Student: A loop tryptophan stands out beside a cluster of histidines on this target, an amidohydrolase-related domain-containing protein. Its sequence is: MYSVDAVWDGSAFRGPATYEVDGDILREVRRDGDPRTSASAPAPIHLGGTLIPRLTDHHTHLGLTDQRALFTEGITDAVDLGWIPDVASTWLTDDLDRPAVAIAGALLTSPGGYPVNAGWGPPGSSAELTGPVDARNAVREQVMLGASRIKVALNTEAGGTVDDSTLAAIVEEAASSGVPVTVHAQGEGQVARAIAAGAAQLAHAPFTERIGDADLLRAVAAGMSWVSTLDIHGWGQPTAAFAVAQDNLRRFAAAGGSVLYGTDLGNGPLAVGVNRRELEAIAGCGLDGAALVASIASAPASTWVIGPRFALVPTAPPSDPADLPAWLATATGRTVATLPTSPAVSTSPAVPTSPTLPMSPTVPLSPEEHA

The starting minibinder is: SEAEELKEEAREEYKEKMEELYLMVKEVLAAGGDDDLENDEKISKLYMKAWQDYDARYFKVVMEYEPENDDFSALTI

Co-folded model of the target and the binder:
Amino acid sequence: MYSVDAVWDGSAFRGPATYEVDGDILREVRRDGDPRTSASAPAPIHLGGTLIPRLTDHHTHLGLTDQRALFTEGITDAVDLGWIPDVASTWLTDDLDRPAVAIAGALLTSPGGYPVNAGWGPPGSSAELTGPVDARNAVREQVMLGASRIKVALNTEAGGTVDDSTLAAIVEEAASSGVPVTVHAQGEGQVARAIAAGAAQLAHAPFTERIGDADLLRAVAAGMSWVSTLDIHGWGQPTAAFAVAQDNLRRFAAAGGSVLYGTDLGNGPLAVGVNRRELEAIAGCGLDGAALVASIASAPASTWVIGPRFALVPTAPPSDPADLPAWLATATGRTVATLPTSPAVSTSPAVPTSPTLPMSPTVPLSPEEHA
Amino acid sequence: SEAEELKEEAREEYKEKMEELYLMVKEVLAAGGDDDLENDEKISKLYMKAWQDYDARYFKVVMEYEPENDDFSALTI
């Protein structure tokens, strides 16, 4: 049995709490009438710190990432938003020493559209669509390979985009397959197109235009989520794109919009793990305290059962909400197999395993990151 | 301009390297990639290296030829 000082329940920290091992999962032990709390039961190993069931990066490119290091550095769940489908499908394994992965497969775009001609896209990572028929086929192909979402690029700053009839076919087919559509929207009017088509999510907080109040309210009313990815707009340096993105995200959140932590990991010199600057940027949008934690700490499937992957922060939650970004960045990914096995030895106090994640401020700002 | 030519040269070399890596990836997957976890990590490092080399070359062109340009990186993913 293991004890912790706190646990995240999806909306607040609670605890202390005691957990029993049941195979590869942790089951919470209730104190009253539980025979495992009897005086004859072995004392629990005191882990100290805080148990967080899931820490999720909602935007990564895992083909550019060390997945084992990403898990070790605290990310228990990662969403890949575009890669070579046959490679990405191999990440959908039961391997517990890397994050639980969800994939989009290929990026759906127009012929020669972003990220093909004027972008980063490796061969095989894009589906270039000419109309509604091949759009529906491409959606089915990604879902058949195990994609749980569809990624679409609408980037008029880097070539053409699919037309509205093709975009509508993508959204309709994704809905028929039970998966959401996530849109990279860049250039004037592309966010409005994503909203009007019924996209479930934006892959980035919009950074190329100020989003008008009417469109913000439509996105909120539709239940759209926006993945933050603010830190790519300067890695700590001020930029116009960062200011635009932060203003849009702040207004979206204030209107009741769903904000999700994501990094676009693989883009530039982003540290592998929980990105402190990203969390600080989200906090600057008005998400603090529990709202900030909820942006990265996905709701657990159960409040009583944790695993097989989980995050451990070595200290109790900070009393000052301004300390949450630095505190969350000390998280490590764990499984039952990585926990101490000696019931006679306490592992408390929690000594922070300082992540060796570089904050790399030396890489310059790039508004052309989509070109 | 010379800057645009140098950026284009860097991008073409990047795409050639990406094509080479894609052929390697296809060979690994055909050979049963599920049992080859170490090779998957090596492949990711090769993609990262190719991307980082391209971005560094792009950055160098911006610093040498476009000192007023605050768009220092080639791409957002």
């Amino acid at each position: 049995m293991y004890s912790v000082d706190a646990v995240w329940d999806g909306s607040a920290f609670r605890g202390p709490a005691t957990y029993e091992v049941d195979g590869d999962i942790l089951r919470e032990v209730r104190r009253d009438g539980d025979p495992r709390t009897s005086a004859s039961a072995p004392a629990p190993i005191h882990l100290g710190g805080t148990l967080i069931p899931r820490l999720t990066d909602h935007h990564t490119h895992l083909g550019l990432t060390d997945q084992r290091a990403l898990f070790t550095e605290g990310i228990t769940d990662a969403v890949d938003l575009g890669w070579i489908p046959d490679v990405a499908s191999t990440w959908l394994t039961d391997d517990l020493d890397r994050p639980a992965v969800a994939i989009a497969g290929a990026l759906l775009t127009s012929p020669g559209g972003y990220p093909v001609n004027a972008g980063w896209g490796p061969p095989g990572s894009s589906a270039e669509l000419t109309g509604p028929v091949d759009a529906r086929n491409a959606v089915r192909e990604q879902v058949m390979l195990g994609a749980s979402r569809i990624k679409v690029a609408l980037n008029t700053e880097a070539g053409g985009t699919v037309d509205d009839s093709t975009l509508a076919a993508i959204v309709e087919e994704a809905a028929s397959s039970g998966v959401p559509v996530t849109v990279h929207a860049q250039g004037e009017g592309q966010v409005a197109r994503a909203i009007a088509a019924g996209a479930a999510q934006l892959a980035h907080a919009p950074f190329t235009e100020r989003i008008g109040d009417a469109d913000l309210l439509r996105a909120v009313a539709a239940g759209m989520s926006w993945v933050s990815t603010l830190d790519i707009h300067g890695w700590g340096q001020p930029t116009a794109a960062f200011a635009v993105a932060q203003d849009n995200l702040r207004r979206f959140a204030a209107a009741g919009g769903s904000v999700l932590y994501g990094t676009d990991l693989g883009n530039g010199p982003l540290a592998v793990g929980v990105n402190r600057r990203e969390l600080e940027a989200i906090a600057g949008c008005g998400l603090d305290g529990a709202a900030l934690v909820a942006s990265i700490a996905s709701a657990p499937a159960s409040t009583w059962v944790i695993g097989p992957r989980f995050a451990l922060v070595p200290t109790a939650p900070p009393s000052d909400p301004a300390d949450l970004p630095a505190w969350l960045a000390t998280a490590t990914g764990r499984t039952v197999a990585t926990l101490p096995t000696s019931p006679a030895v306490s592992t408390s106090p929690a000594v922070p395993t300082s992540p060796t994640l570089p904050m790399s401020p030396t890489v310059p700002l790039s508004p052309e990151e989509h070109a | 301009s010379e800057a645009e030519e140098l950026k284009e040269e860097a991008r073409e070399e990047y795409k050639e390297k990406m094509e080479e890596l894609y052929l390697m990836v296809k060979e690994v997957l055909a050979a049963g990639g599920d049992d080859d976890l170490e090779n998957d990590e090596k492949i990711s490092k090769l993609y990262m290296k190719a991307w980082q080399d391209y971005d560094a070359r792009y950055f160098k062109v911006v610093m040498e030829y476009e000192p007023e340009n605050d768009d220092f990186s080639a791409l957002t993913i």

Tutor: Every structure and binding effect here is computed, not measured.

Student: The first variant changes binder K to S at position 15 and L to I at position 29. The lysine hydrogen-bonds to target V116's backbone, and the leucine rests against target D86. How is the favourability of binding affected?

Tutor: It is predicted to fall sharply. No reliable pose emerges, so neither mutation can be singled out.

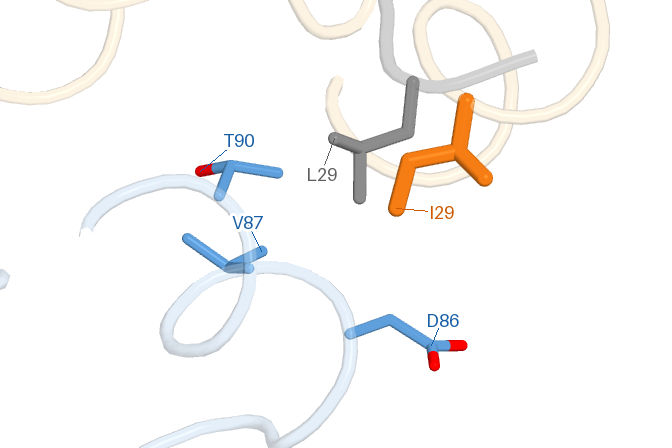
Binder L to I at position 29, old side chain gray and new orange, with target D86, V87 and T90 in blue. Each close-up shows one of several predicted models, with close polar atoms joined by dashes; the text follows the consensus of the predictions, so the two can differ.

Student: Binder Y14 and L75 both lean on target W120, and Y14 hydrogen-bonds to its backbone. Does Y to I at position 14, with L to F at position 75, undermine binding?

Tutor: Yes, severely in the prediction, leaving no dependable pose. Losing the tyrosine's contacts may matter, though the phenylalanine could also be responsible.

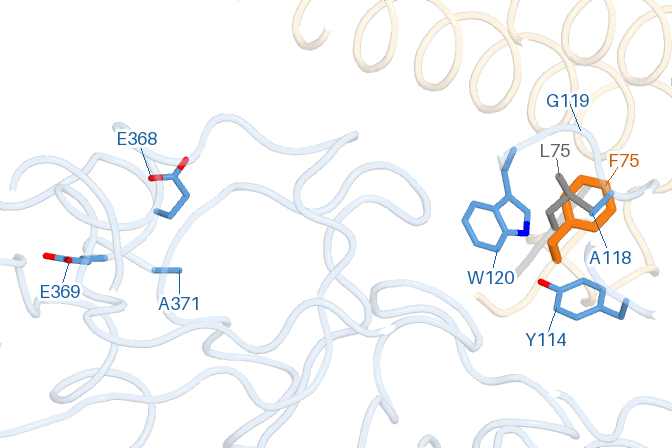
Binder L to F at position 75, with target Y114, G119 and W120.

Student: Binder I77 also touches target W120. I to A at position 77: good idea or bad?

Tutor: Bad; predicted binding drops, so the start remains the working design. Alanine touches target H61 and W120, and its backbone bonds to H184 and D264, but binder L75 loses W120. A methyl group probably fills this space too poorly.

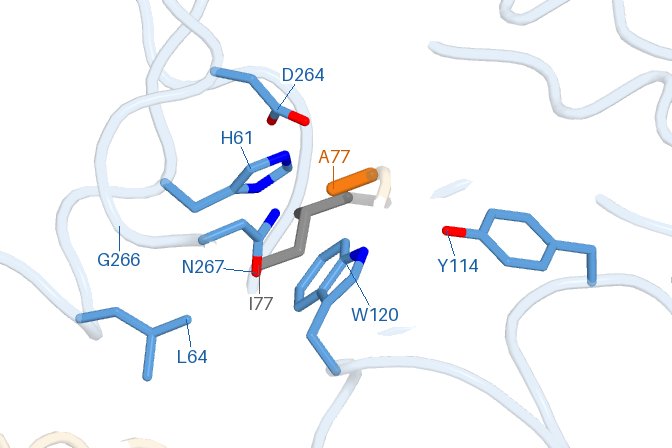
Binder I to A at position 77, with target H61, W120 and D264.

Student: Binder D36 has no stable partner on the target. Does D to M at position 36 make a better binder?

Tutor: Yes, a far better one by prediction, and it becomes the working design. The pose shifts, and methionine settles against target V87 and T90. A flexible nonpolar chain likely suits their methyl groups better than a carboxylate does.

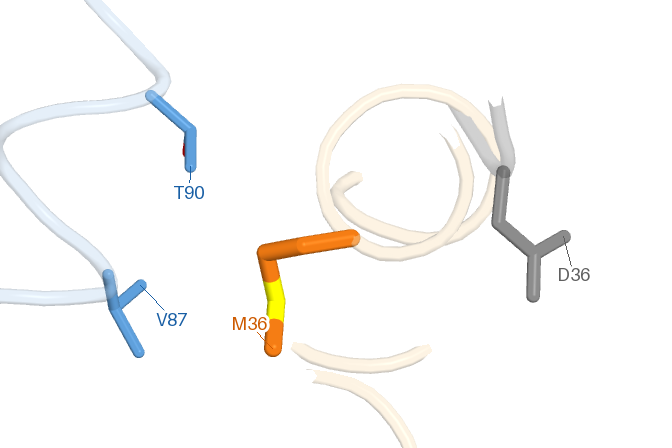
Binder D to M at position 36, the old binder overlaid on the new pose, with target V87 and T90.

Student: Binder M48 lies against target L64 and T65. Following M to H at position 48, how does binding compare?

Tutor: It is modelled as comparable, and methionine stays. Histidine still touches target L64 and hydrogen-bonds to its backbone, perhaps offsetting the lost T65 contact.

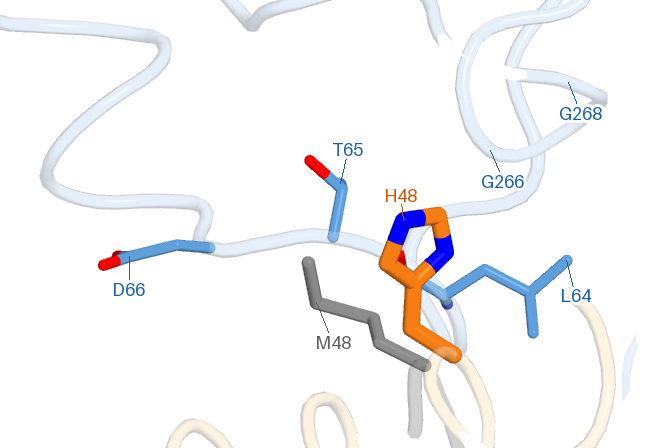
Binder M to H at position 48, with target L64, T65 and D66.

Student: Any benefit from K to N at position 45 with I to L at position 77? The lysine has no lasting contact, while the isoleucine now nestles among target H61, W120, D264 and N267.

Tutor: No predicted benefit or harm, and neither is kept. Binder N45 stays unengaged, and leucine meets the same four residues, suggesting that a similarly sized hydrophobe can serve.

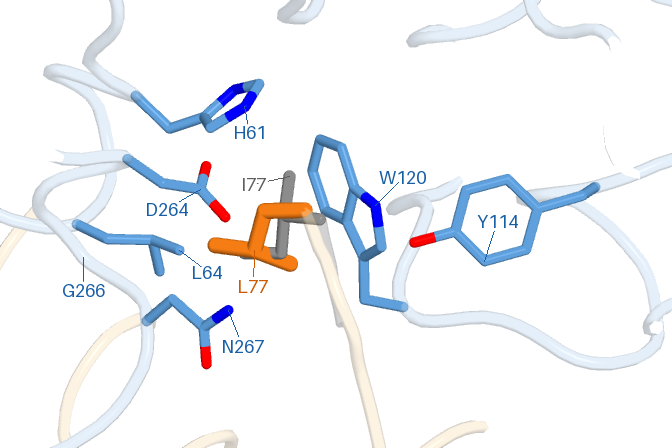
Binder I to L at position 77, with target H61, W120, D264 and N267.

Student: Binder D40 forms salt bridges with target R68 and R98. What does D to L at position 40 do to the favourability of binding?

Tutor: It goes down in the prediction. Leucine reaches target T90, but the pose shifts and binder M36 loses target V87. The new packing apparently cannot repay two lost salt bridges in this setting.

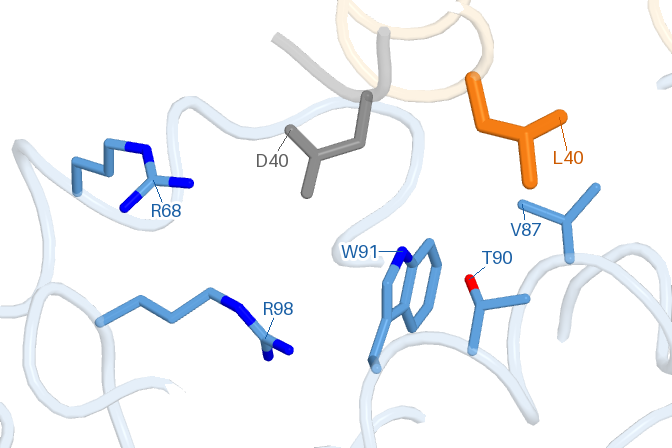
Binder D to L at position 40, with target R68, T90 and R98.

Student: Does L to K at position 29, with K to E at position 45, undermine the working design? Of the old residues, only the leucine has a steady contact, target D86.

Tutor: Yes, predicted binding is far worse. Binder K29 gains a salt bridge to target D86, E45 finds no partner, and the pose moves. Both variants that replace L29 fare badly, hinting that leucine matters, but neither isolates it.

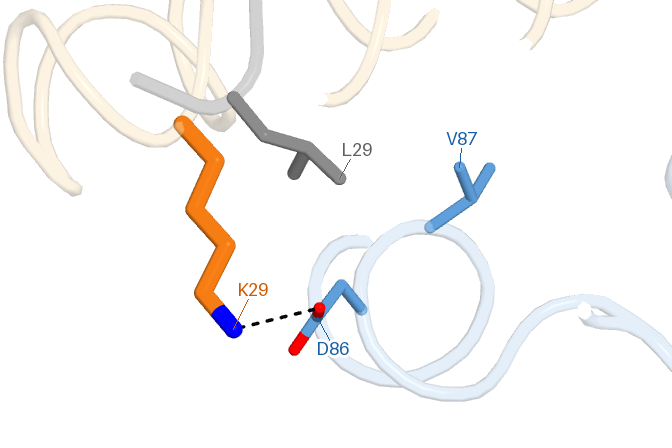
Binder L to K at position 29, with target D86 and V87.

Student: Binder Y47 sits against target W83 and P122. Is Y to R at position 47 a good idea?

Tutor: A bad one; computed binding drops steeply. Arginine bonds instead to the backbones of target L64 and G268, and in the shifted pose binder Y14 loses target W120. The aromatic ring probably helps seat the binder against the tryptophan and proline rings.

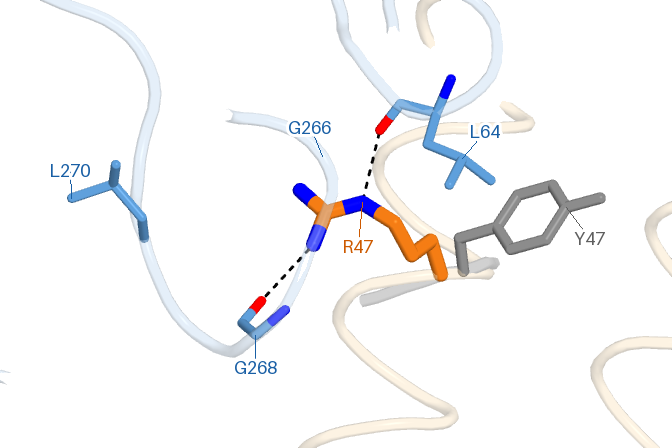
Binder Y to R at position 47, the old binder overlaid on the new pose, with target L64, G266 and G268.

Student: Binder W51 touches target N267, while binder F59 has no consistent contact. Do W to R at position 51 and F to I at position 59 make a better binder?

Tutor: Yes, they are predicted to, and both join the working design. Arginine hydrogen-bonds to target N267 and lies along L64, while isoleucine meets target W235 and P269. The polar bond, the nonpolar packing or both could explain the gain.

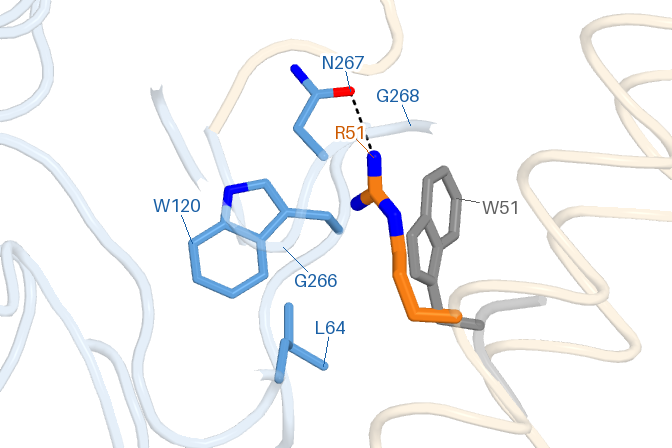
Binder W to R at position 51, with target L64 and N267.

Student: Binder M48 spans target L64, T65 and D66, and binder T76 touches target H184, H204, F207 and I232. After M to R at position 48 and T to A at position 76, how does binding compare?

Tutor: It is expected to be similar, so neither is carried forward. Arginine covers the same stretch, probably with its long stem. Alanine retains only target F207 and a backbone bond to Y114, so threonine's extra packing may be dispensable.

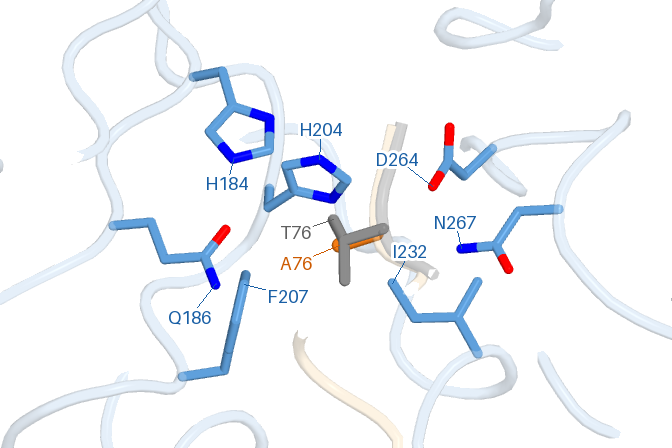
Binder T to A at position 76, with target H184, H204, F207 and I232.

Student: Any benefit from F to S at position 72 with I to H at position 77? The phenylalanine covers target G234 and W235, and the isoleucine sits by target H61, W120, D264, G266 and N267.

Tutor: None; the pair is a predicted liability. Serine touches target W235 and bonds to the backbones of I232 and G234. Histidine no longer packs against target D264 or G266. Both positions become more polar, which may cost hydrophobic burial.

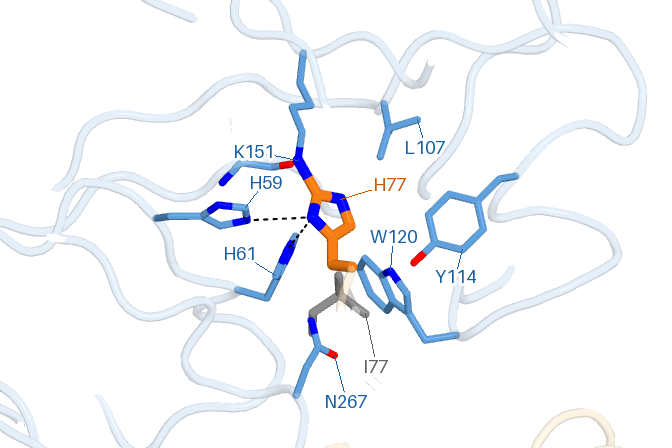
Binder I to H at position 77, with target H61, W120 and N267.

Student: Binder D40 now bonds to target W91 and pairs with R98, while binder D70 grazes target T239. How do D to L at position 40 and D to P at position 70 affect the favourability of binding?

Tutor: It is predicted to rise, and both are kept. Leucine only brushes target V87 and T90, which binder M36 gives up, and proline just skims target T239, so the contacts explain little. Since this leucine alone hurts in the earlier setting, proline may help by stiffening the binder's loop, or the aspartate may now matter less.

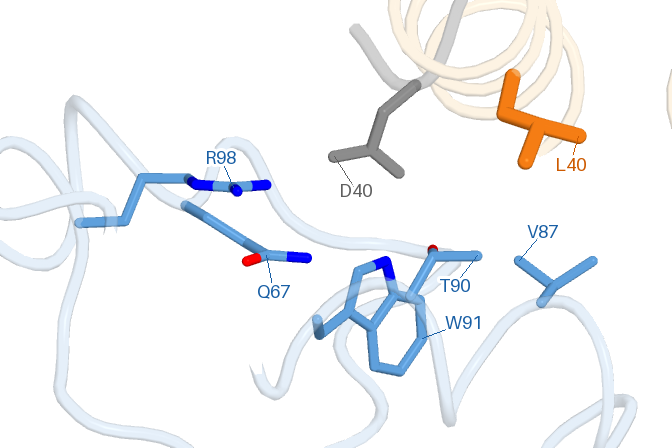
Binder D to L at position 40, with target V87, T90, W91 and R98.

Student: Which design comes out best overall?

Tutor: The one carrying M36, L40, R51, I59 and P70, predicted to bind far better than the start: SEAEELKEEAREEYKEKMEELYLMVKEVLAAGGDDMLENLEKISKLYMKARQDYDARYIKVVMEYEPENPDFSALTI

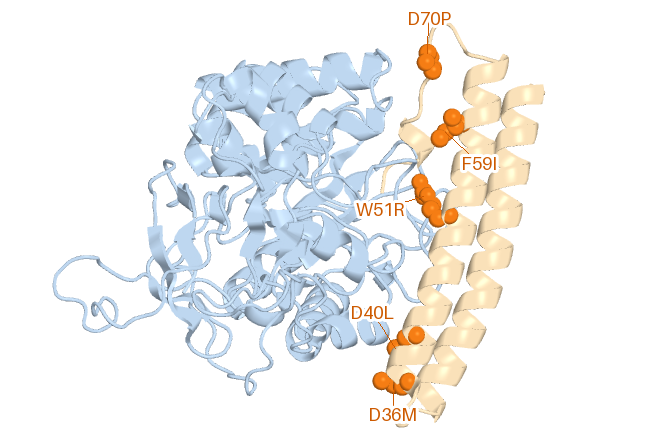
The final complex, target pale blue and binder pale orange, with side chains that differ from the start as orange spheres.

Student: So what does this target want from a binder?

Tutor: The predictions favor binder aromatics: Y47 against target W83 and P122, and probably Y14 against target W120. Binder position 77 suits isoleucine or leucine beside target H61 and W120. Methionine beats aspartate at binder position 36, although its contacts do not persist. Binder R51 and I59 are favored together, offering a hydrogen bond to target N267 and nonpolar contact with W235, while binder position 48 tolerates variety.

They disfavor arginine at binder position 47, alanine at 77, and polar replacements at 72 and 77 together, and suggest caution in replacing L29. Leucine at 40 is favored only in the design that also has R51, I59 and P70.